Scientist: The target is 4a-hydroxytetrahydrobiopterin dehydratase from Gammaproteobacteria, possibly one domain of it.

Target sequence: MQLPTIHESWRLERNATGLARQFSFESYSQTRRFLDALADLSEREGYYPNLNFNRTQVNVGIEADAKTLGSKEYGFAAQTDTLISDRLVDEGE

Starting minibinder, 86 residues: MFEEAAALASEYLEEIEYIIRLFIRMIRAAIRKAKKEKDKKKRRKLYQKVIRNFVKNFKNVGLPPDVDTQAVLKYLLKKIKKIAKQ

The predicted pose of the binder on its target:
Amino acid sequence: MQLPTIHESWRLERNATGLARQFSFESYSQTRRFLDALADLSEREGYYPNLNFNRTQVNVGIEADAKTLGSKEYGFAAQTDTLISDRLVDEGE
Amino acid sequence: MFEEAAALASEYLEEIEYIIRLFIRMIRAAIRKAKKEKDKKKRRKLYQKVIRNFVKNFKNVGLPPDVDTQAVLKYLLKKIKKIAKQ
């Protein structure tokens, strides 16, 4: 089975039916740039993740539509990971 | 003193407006995708799921405590229903 590789910071939730990762930023401006990029990704993929955020942190939650996580969920997580590598915003955390 | 409080309140308003725009943007995209479902009953269930997820996500956002979160949520749900029907 080929599941996309995701960052080690993603954690399994709720009997392995969800993935969650916290992203931390040095400023509100960096946080908003990440949120804008995430919104762009969501629009392209038609997937709306669970969000919990403040001025410097974004918690992204991905829940399986079926009862198991699959390539769709892991794919979205992998694409989310690329949003910070383009910004290099996670190195200060 | 009061000038500093007014500047902080203005910054809160801009932040709230950004949050509202962010959620509306993502919800509009999800509704656009749901509209591609041809079966009217299935499409309505997809809309309900989008609204349900929005409510959950919005309640998880840490808005300032002096903001009437329920009033903002009610207003947003009204706008979302208009977007879905128009």
């Amino acid at each position: 089975m080929q599941l996309p590789t995701i960052h080690e910071s993603w954690r399994l939730e709720r009997n392995a039916t969800g993935l969650a990762r916290q992203f931390s930023f040095e400023s509100y401006s960096q946080t908003r740039r990440f949120l804008d990029a995430l919104a762009d990704l969501s629009e392209r993929e038609g997937y709306y993740p669970n969000l919990n955020f403040n001025r410097t942190q974004v918690n992204v939650g991905i829940e399986a539509d079926a009862k198991t996580l699959g390539s769709k969920e892991y794919g979205f997580a992998a694409q989310t990971d690329t949003l910070i590598s383009d910004r290099l915003v996670d190195e200060g955390e | 003193m009061f000038e500093e409080a007014a500047a902080l309140a203005s910054e809160y308003l801009e932040e709230i407006e950004y949050i509202i725009r962010l959620f509306i943007r993502m919800i509009r995209a999800a509704i656009r995708k749901a509209k591609k479902e041809k079966d009217k009953k299935k499409r309505r269930k997809l809309y309900q799921k989008v609204i349900r997820n929005f409510v959950k996500n919005f309640k998880n956002v840490g808005l300032p405590p002096d903001v009437d979160t329920q009033a903002v949520l009610k207003y947003l749900l009204k706008k979302i229903k208009k977007i879905a029907k128009q």

How does this design sit?

Colleague: Its first helix lies across the target's helical stretch from Tyr28 to Glu43 and reaches target Phe53 on a strand. Its second helix runs along target residues Tyr48 to Asn52. The structures are modelled, so every effect on binding is a prediction, not a measurement.

Scientist: Each trial starts from the best design so far, the reference. What does Asn53Lys do in the binder's second helix?

Colleague: It is predicted to be beneficial and enters the reference. Asparagine rests against target Tyr48; lysine keeps that contact and hydrogen-bonds to the tyrosine's backbone. Its longer reach may suit this target loop.

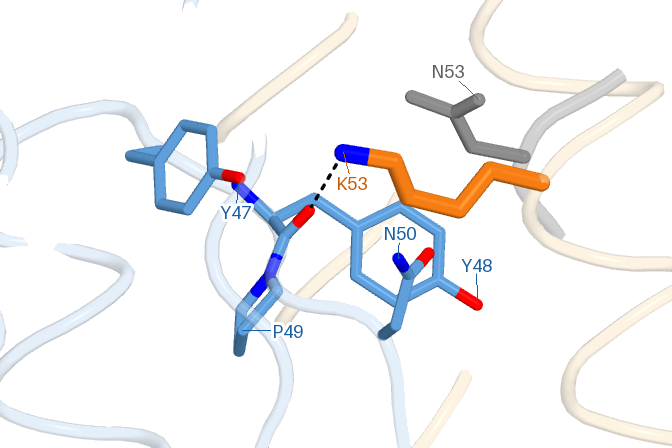
Asn53Lys, with the old side chain gray, the new one orange, and target Tyr47, Tyr48, Pro49 and Asn50 blue. Here and below, any dashes link polar atoms that lie close in one sampled model; the text goes by what most predictions agree on, which may be fewer bonds.

Scientist: And Arg25His, in the first helix?

Colleague: Computed binding goes down sharply, so arginine stays. It lies against target Ala39 and forms salt bridges with Asp40 and Glu43. The variant cannot be placed reliably, but a shorter, mostly uncharged histidine probably serves this acidic patch poorly.

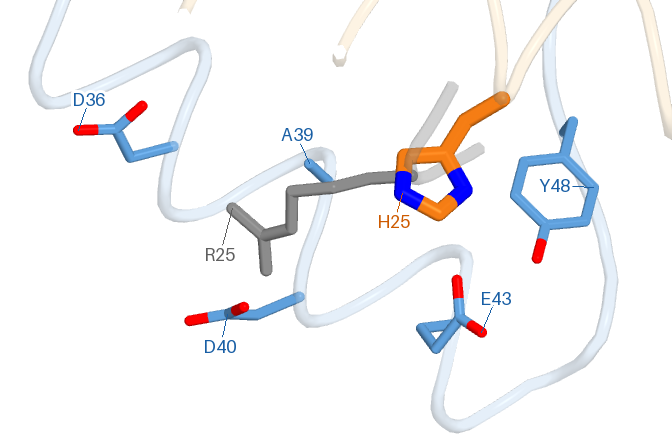
Arg25His beside target Asp36, Ala39, Asp40 and Glu43.

Scientist: What about Ala29Gly, one turn along?

Colleague: That is a predicted gain, and it is kept. Alanine contacts target Glu43, which glycine only grazes, while binder Arg25 gains a salt bridge to target Asp36. Removing the methyl may let the helix settle differently.

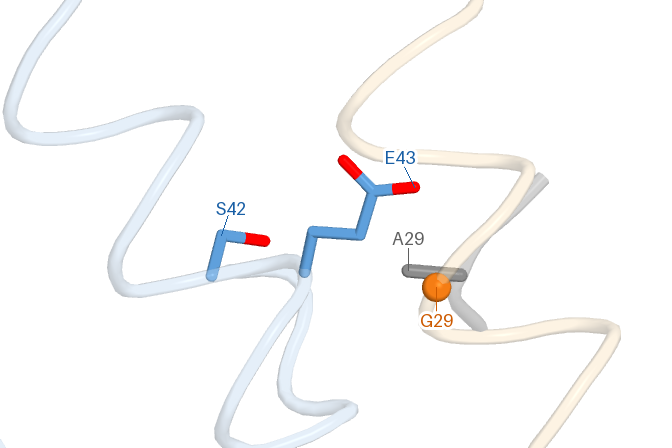
Ala29Gly near target Ser42 and Glu43.

Scientist: How does Glu15Val fare, earlier in that helix?

Colleague: The predicted effect is strongly negative, and the reference stands. Both side chains touch target Tyr28, but only glutamate pairs with target Arg55. Valine may be too short to offer that arginine any replacement contact.

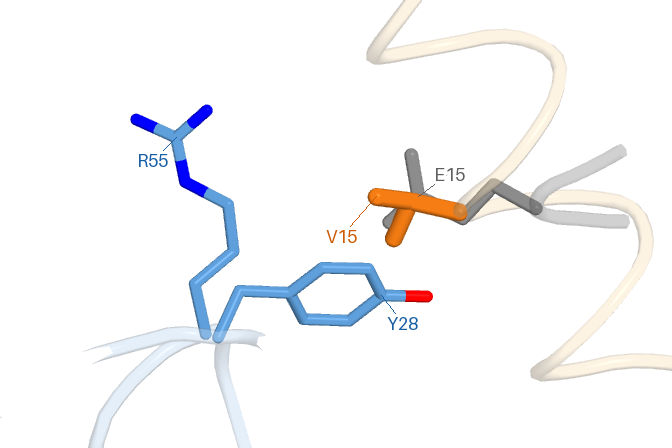
Glu15Val with target Tyr28 and Arg55.

Scientist: Suppose Glu14Tyr, Tyr18Glu and Asn57Lys come together, across both helices?

Colleague: They bring a large predicted loss and are dropped. In the reference, binder Glu14 pairs with target Arg32, binder Tyr18 hydrogen-bonds to target Asp36, and binder Asn57 to the target backbone at Pro49 and Leu51. The variant has no dependable placement. Its new glutamate might repel Asp36, but no substitution can be singled out.

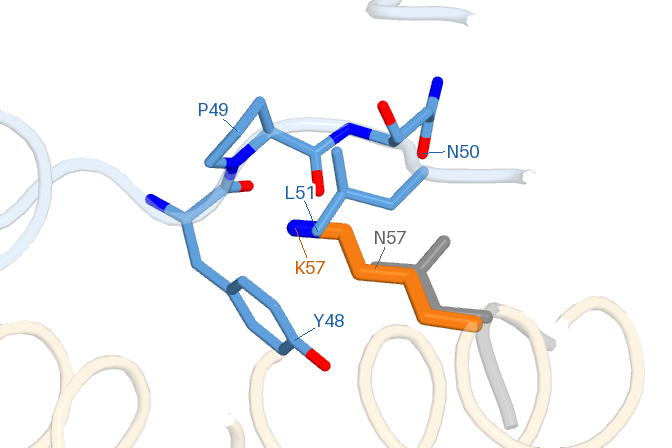
Asn57Lys, with the variant laid onto the earlier design's pose, beside target Tyr48 to Leu51.

Scientist: What does Arg28Glu do in the first helix?

Colleague: It is predicted to be neutral, leaving the reference unchanged. Arginine only brushes target Glu43 and glutamate makes no lasting contact, so the position seems peripheral.

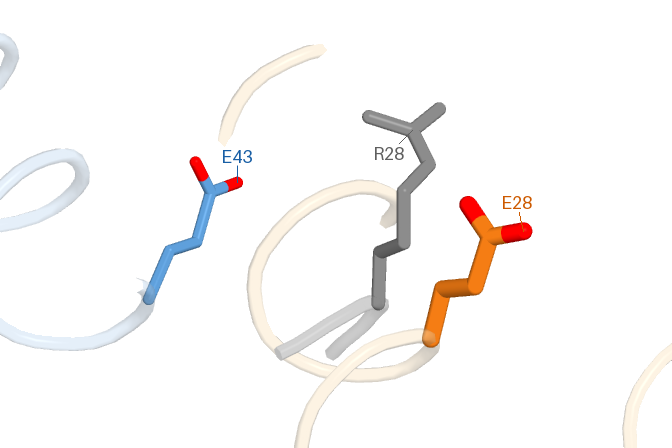
Arg28Glu near target Glu43.

Scientist: And Asn57Asp, in the second helix?

Colleague: The modelled interface improves, and aspartate is carried forward. It still lies against target Asn50 and Leu51 and hydrogen-bonds to the Leu51 backbone, but loses asparagine's bonds to target Tyr48 and Pro49. The first helix both gains and loses contacts, so the improvement has no clear explanation.

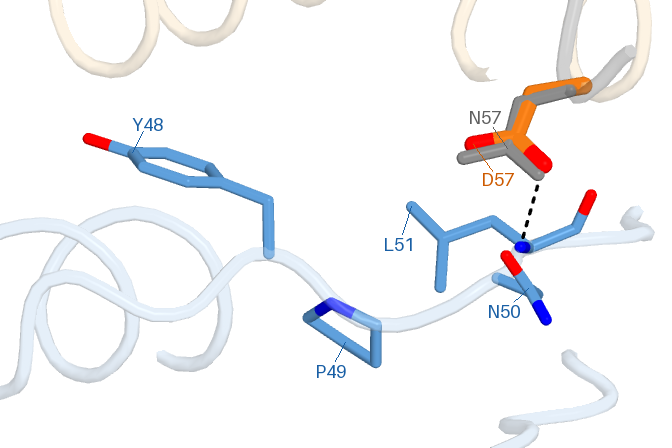
Asn57Asp beside target Tyr48, Pro49, Asn50 and Leu51.

Scientist: What comes of Tyr18Ile, Leu22Tyr and Ala30Met, all in the first helix?

Colleague: Computed binding falls steeply, and none is kept. Isoleucine touches target Tyr28 and Phe53, giving up tyrosine's hold on target Arg32, Leu35 and Asp36. Binder position 22 trades target Leu35 for Leu51, while position 30 stays on target Tyr48. Letting go of that part of the target helix may be the cost, though the substitutions cannot be separated.

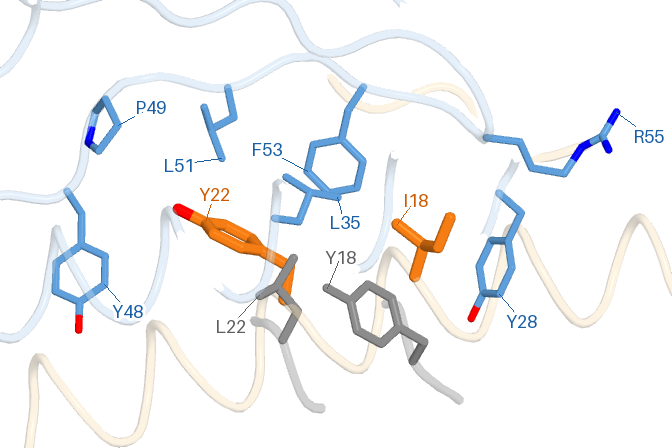
Tyr18Ile and Leu22Tyr among target Tyr28, Leu35, Leu51 and Phe53.

Scientist: And Glu15Ile, Tyr18His and Lys33Asp, in the same helix?

Colleague: Computed binding goes up, and all three join the reference. Isoleucine loses glutamate's salt bridge but, unlike valine, touches both target Tyr28 and Arg55. Histidine keeps tyrosine's packing against target Arg32 and Leu35 and its hydrogen bond to Asp36, adding one to Tyr28. Aspartate loses lysine's bond to the target Gly46 backbone and scarcely reaches that loop. A better fit around Tyr28 is plausible, but the credit belongs to the set.

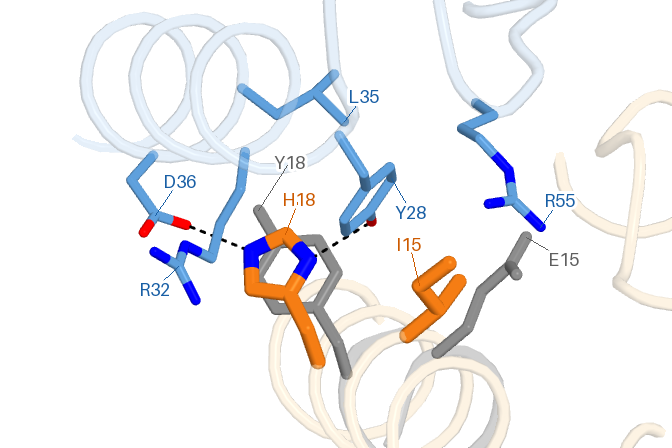
Tyr18His and Glu15Ile with target Tyr28, Arg32, Leu35, Asp36 and Arg55.

Scientist: What about Phe23Leu, midway along that helix?

Colleague: It is predicted to be strongly deleterious, so phenylalanine remains. Its ring meets target Phe53, whereas leucine finds no stable partner. Hydrophobicity alone seems insufficient without the ring's reach and flat surface.

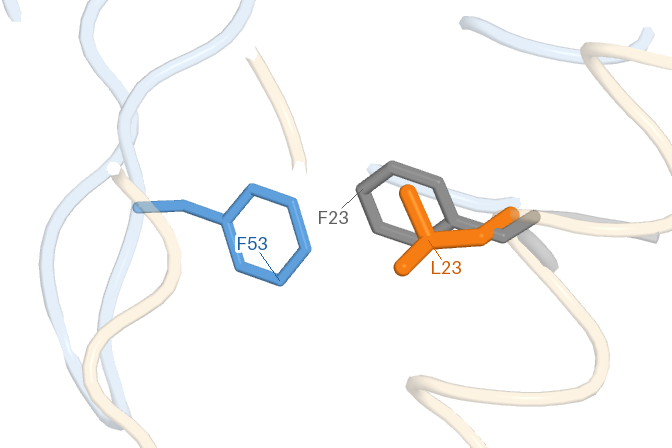
Phe23Leu beside target Phe53.

Scientist: And Phe54Ala, in the second helix?

Colleague: The modelled interface deteriorates badly, and the reference holds. Phenylalanine rests on target Tyr48; alanine does not, and binder Lys53 loses its packing there too. The ring probably supports this whole corner, and perhaps the binder's own fold.

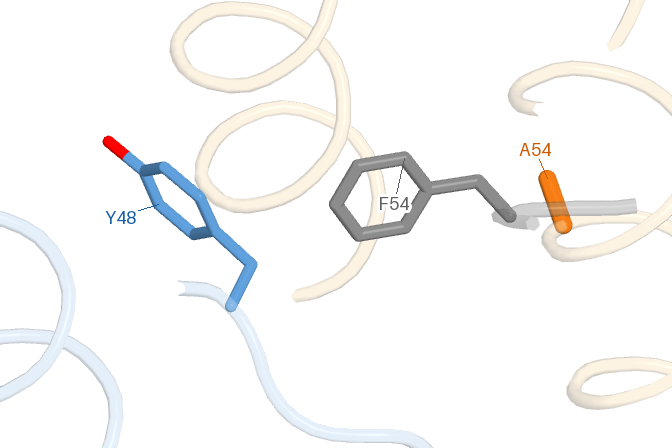
Phe54Ala beside target Tyr48.

Scientist: How does Asp57Gln fare, one turn along?

Colleague: It gives a large predicted loss, so aspartate stays. Glutamine keeps none of the contacts with target Asn50 and Leu51, and binder Lys53 lets go of target Tyr48 and Pro49. A longer side chain may not fit so close to the strand.

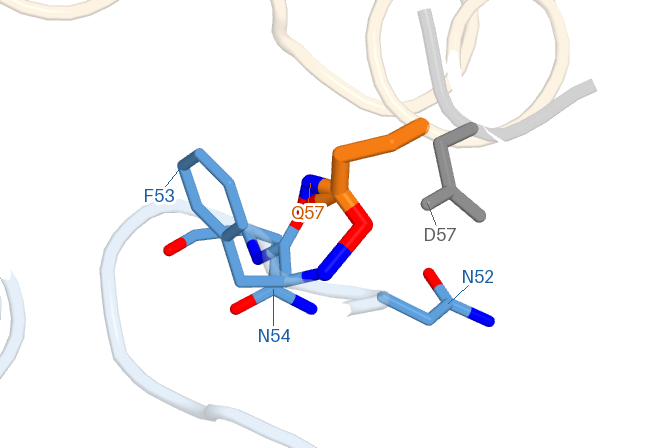
Asp57Gln, with the old binder laid onto the new pose, near target Asn52, Phe53 and Asn54.

Scientist: What does Asn60Ser do at that helix's end?

Colleague: Computed binding is about level, and asparagine is retained. Both touch target Asn52. Serine adds a hydrogen bond to the target Leu51 backbone, but an extra bond need not bring a net gain.

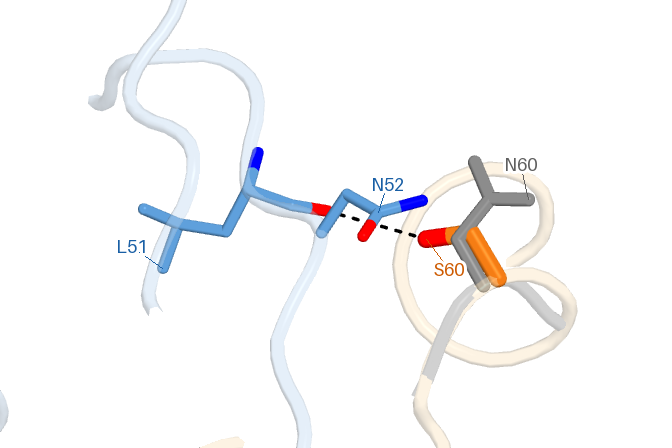
Asn60Ser with target Leu51 and Asn52.

Scientist: What about Tyr12Thr, Asp57Phe and Gly62Phe, spanning both helices and the following loop?

Colleague: Their predicted effect is strongly negative, and they are discarded. Binder position 12 has no persistent target contact either way. Phenylalanine at 57 spreads over target Leu51 to Phe53 but loses the Leu51 hydrogen bond. At 62, it touches target Asn54 and loses glycine's backbone bond to target Phe53. Bulk may disrupt pairing with the strand, although this trial isolates no cause.

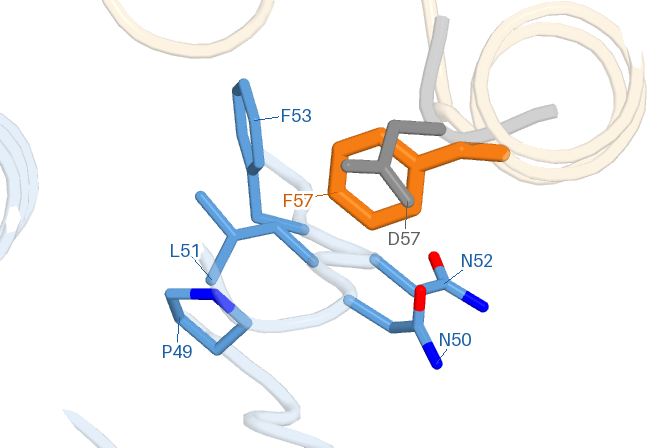
Asp57Phe along target Pro49 to Phe53.

Scientist: And Lys56Arg, in the second helix?

Colleague: The predicted effect is neutral, so lysine stays. It sits near the similarly charged target Arg14, whereas arginine hydrogen-bonds to target Asn50. The contacts do not explain why that exchange brings no benefit.

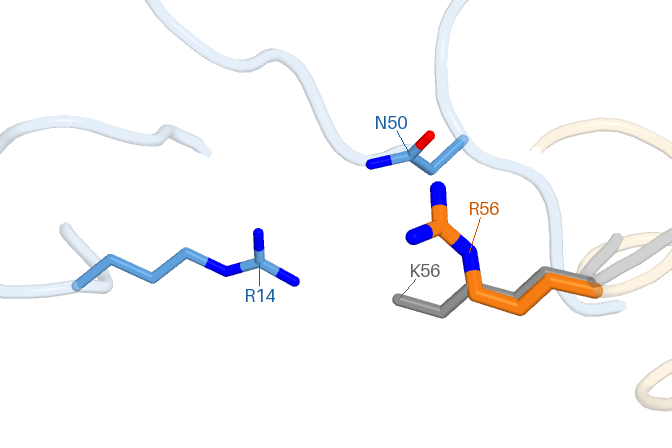
Lys56Arg near target Arg14 and Asn50.

Scientist: What does Glu14Ala do in the first helix?

Colleague: Computed binding hardly moves, and the reference is unchanged. Glutamate's earlier salt bridge to target Arg32 is already absent, and alanine makes no consistent contact either, so there seems little to lose.

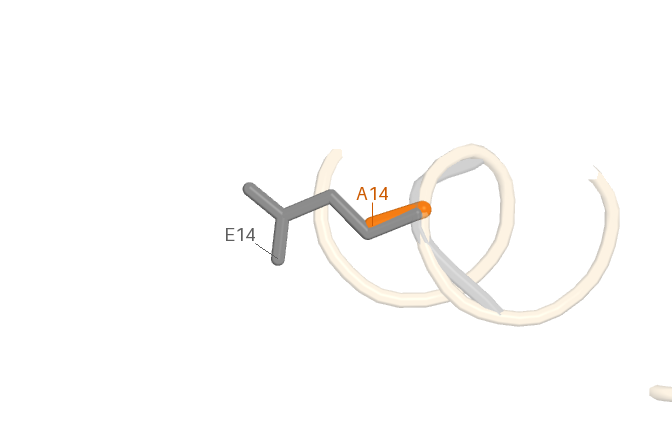
Glu14Ala, with no target residue close enough to be drawn.

Scientist: Which design is best overall?

Colleague: The one carrying Glu15Ile, Tyr18His, Ala29Gly, Lys33Asp, Asn53Lys and Asn57Asp. It shows a large predicted gain over the start, and its interface is modelled with confidence.

Final sequence: MFEEAAALASEYLEIIEHIIRLFIRMIRGAIRDAKKEKDKKKRRKLYQKVIRKFVKDFKNVGLPPDVDTQAVLKYLLKKIKKIAKQ

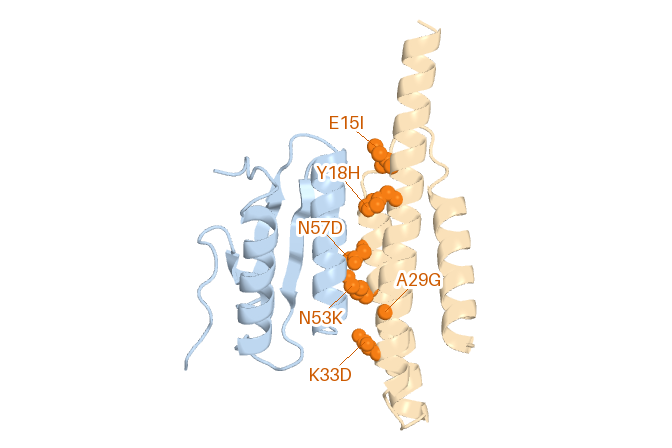
The whole final complex, with the target pale blue, the binder pale orange and side chains that differ from the start as orange spheres.

Scientist: So what does this target want from a binder?

Colleague: On the first helix, the predictions favor arginine at 25 for target Asp40 and Glu43, phenylalanine at 23 for target Phe53, and glycine at 29. Isoleucine at 15 and histidine at 18 fit around target Tyr28, though they are supported only as a set with aspartate at 33. On the second helix, the predictions favor lysine at 53 and phenylalanine at 54 against target Tyr48, and a short, polar aspartate at 57 against the target Leu51 backbone.

They disfavor shrinking either phenylalanine, histidine at 25, valine at 15 and longer side chains at 57. Combinations that sacrifice hydrogen bonds to target Asp36 or the strand backbone are also expected to bind much less well, even when they add new packing.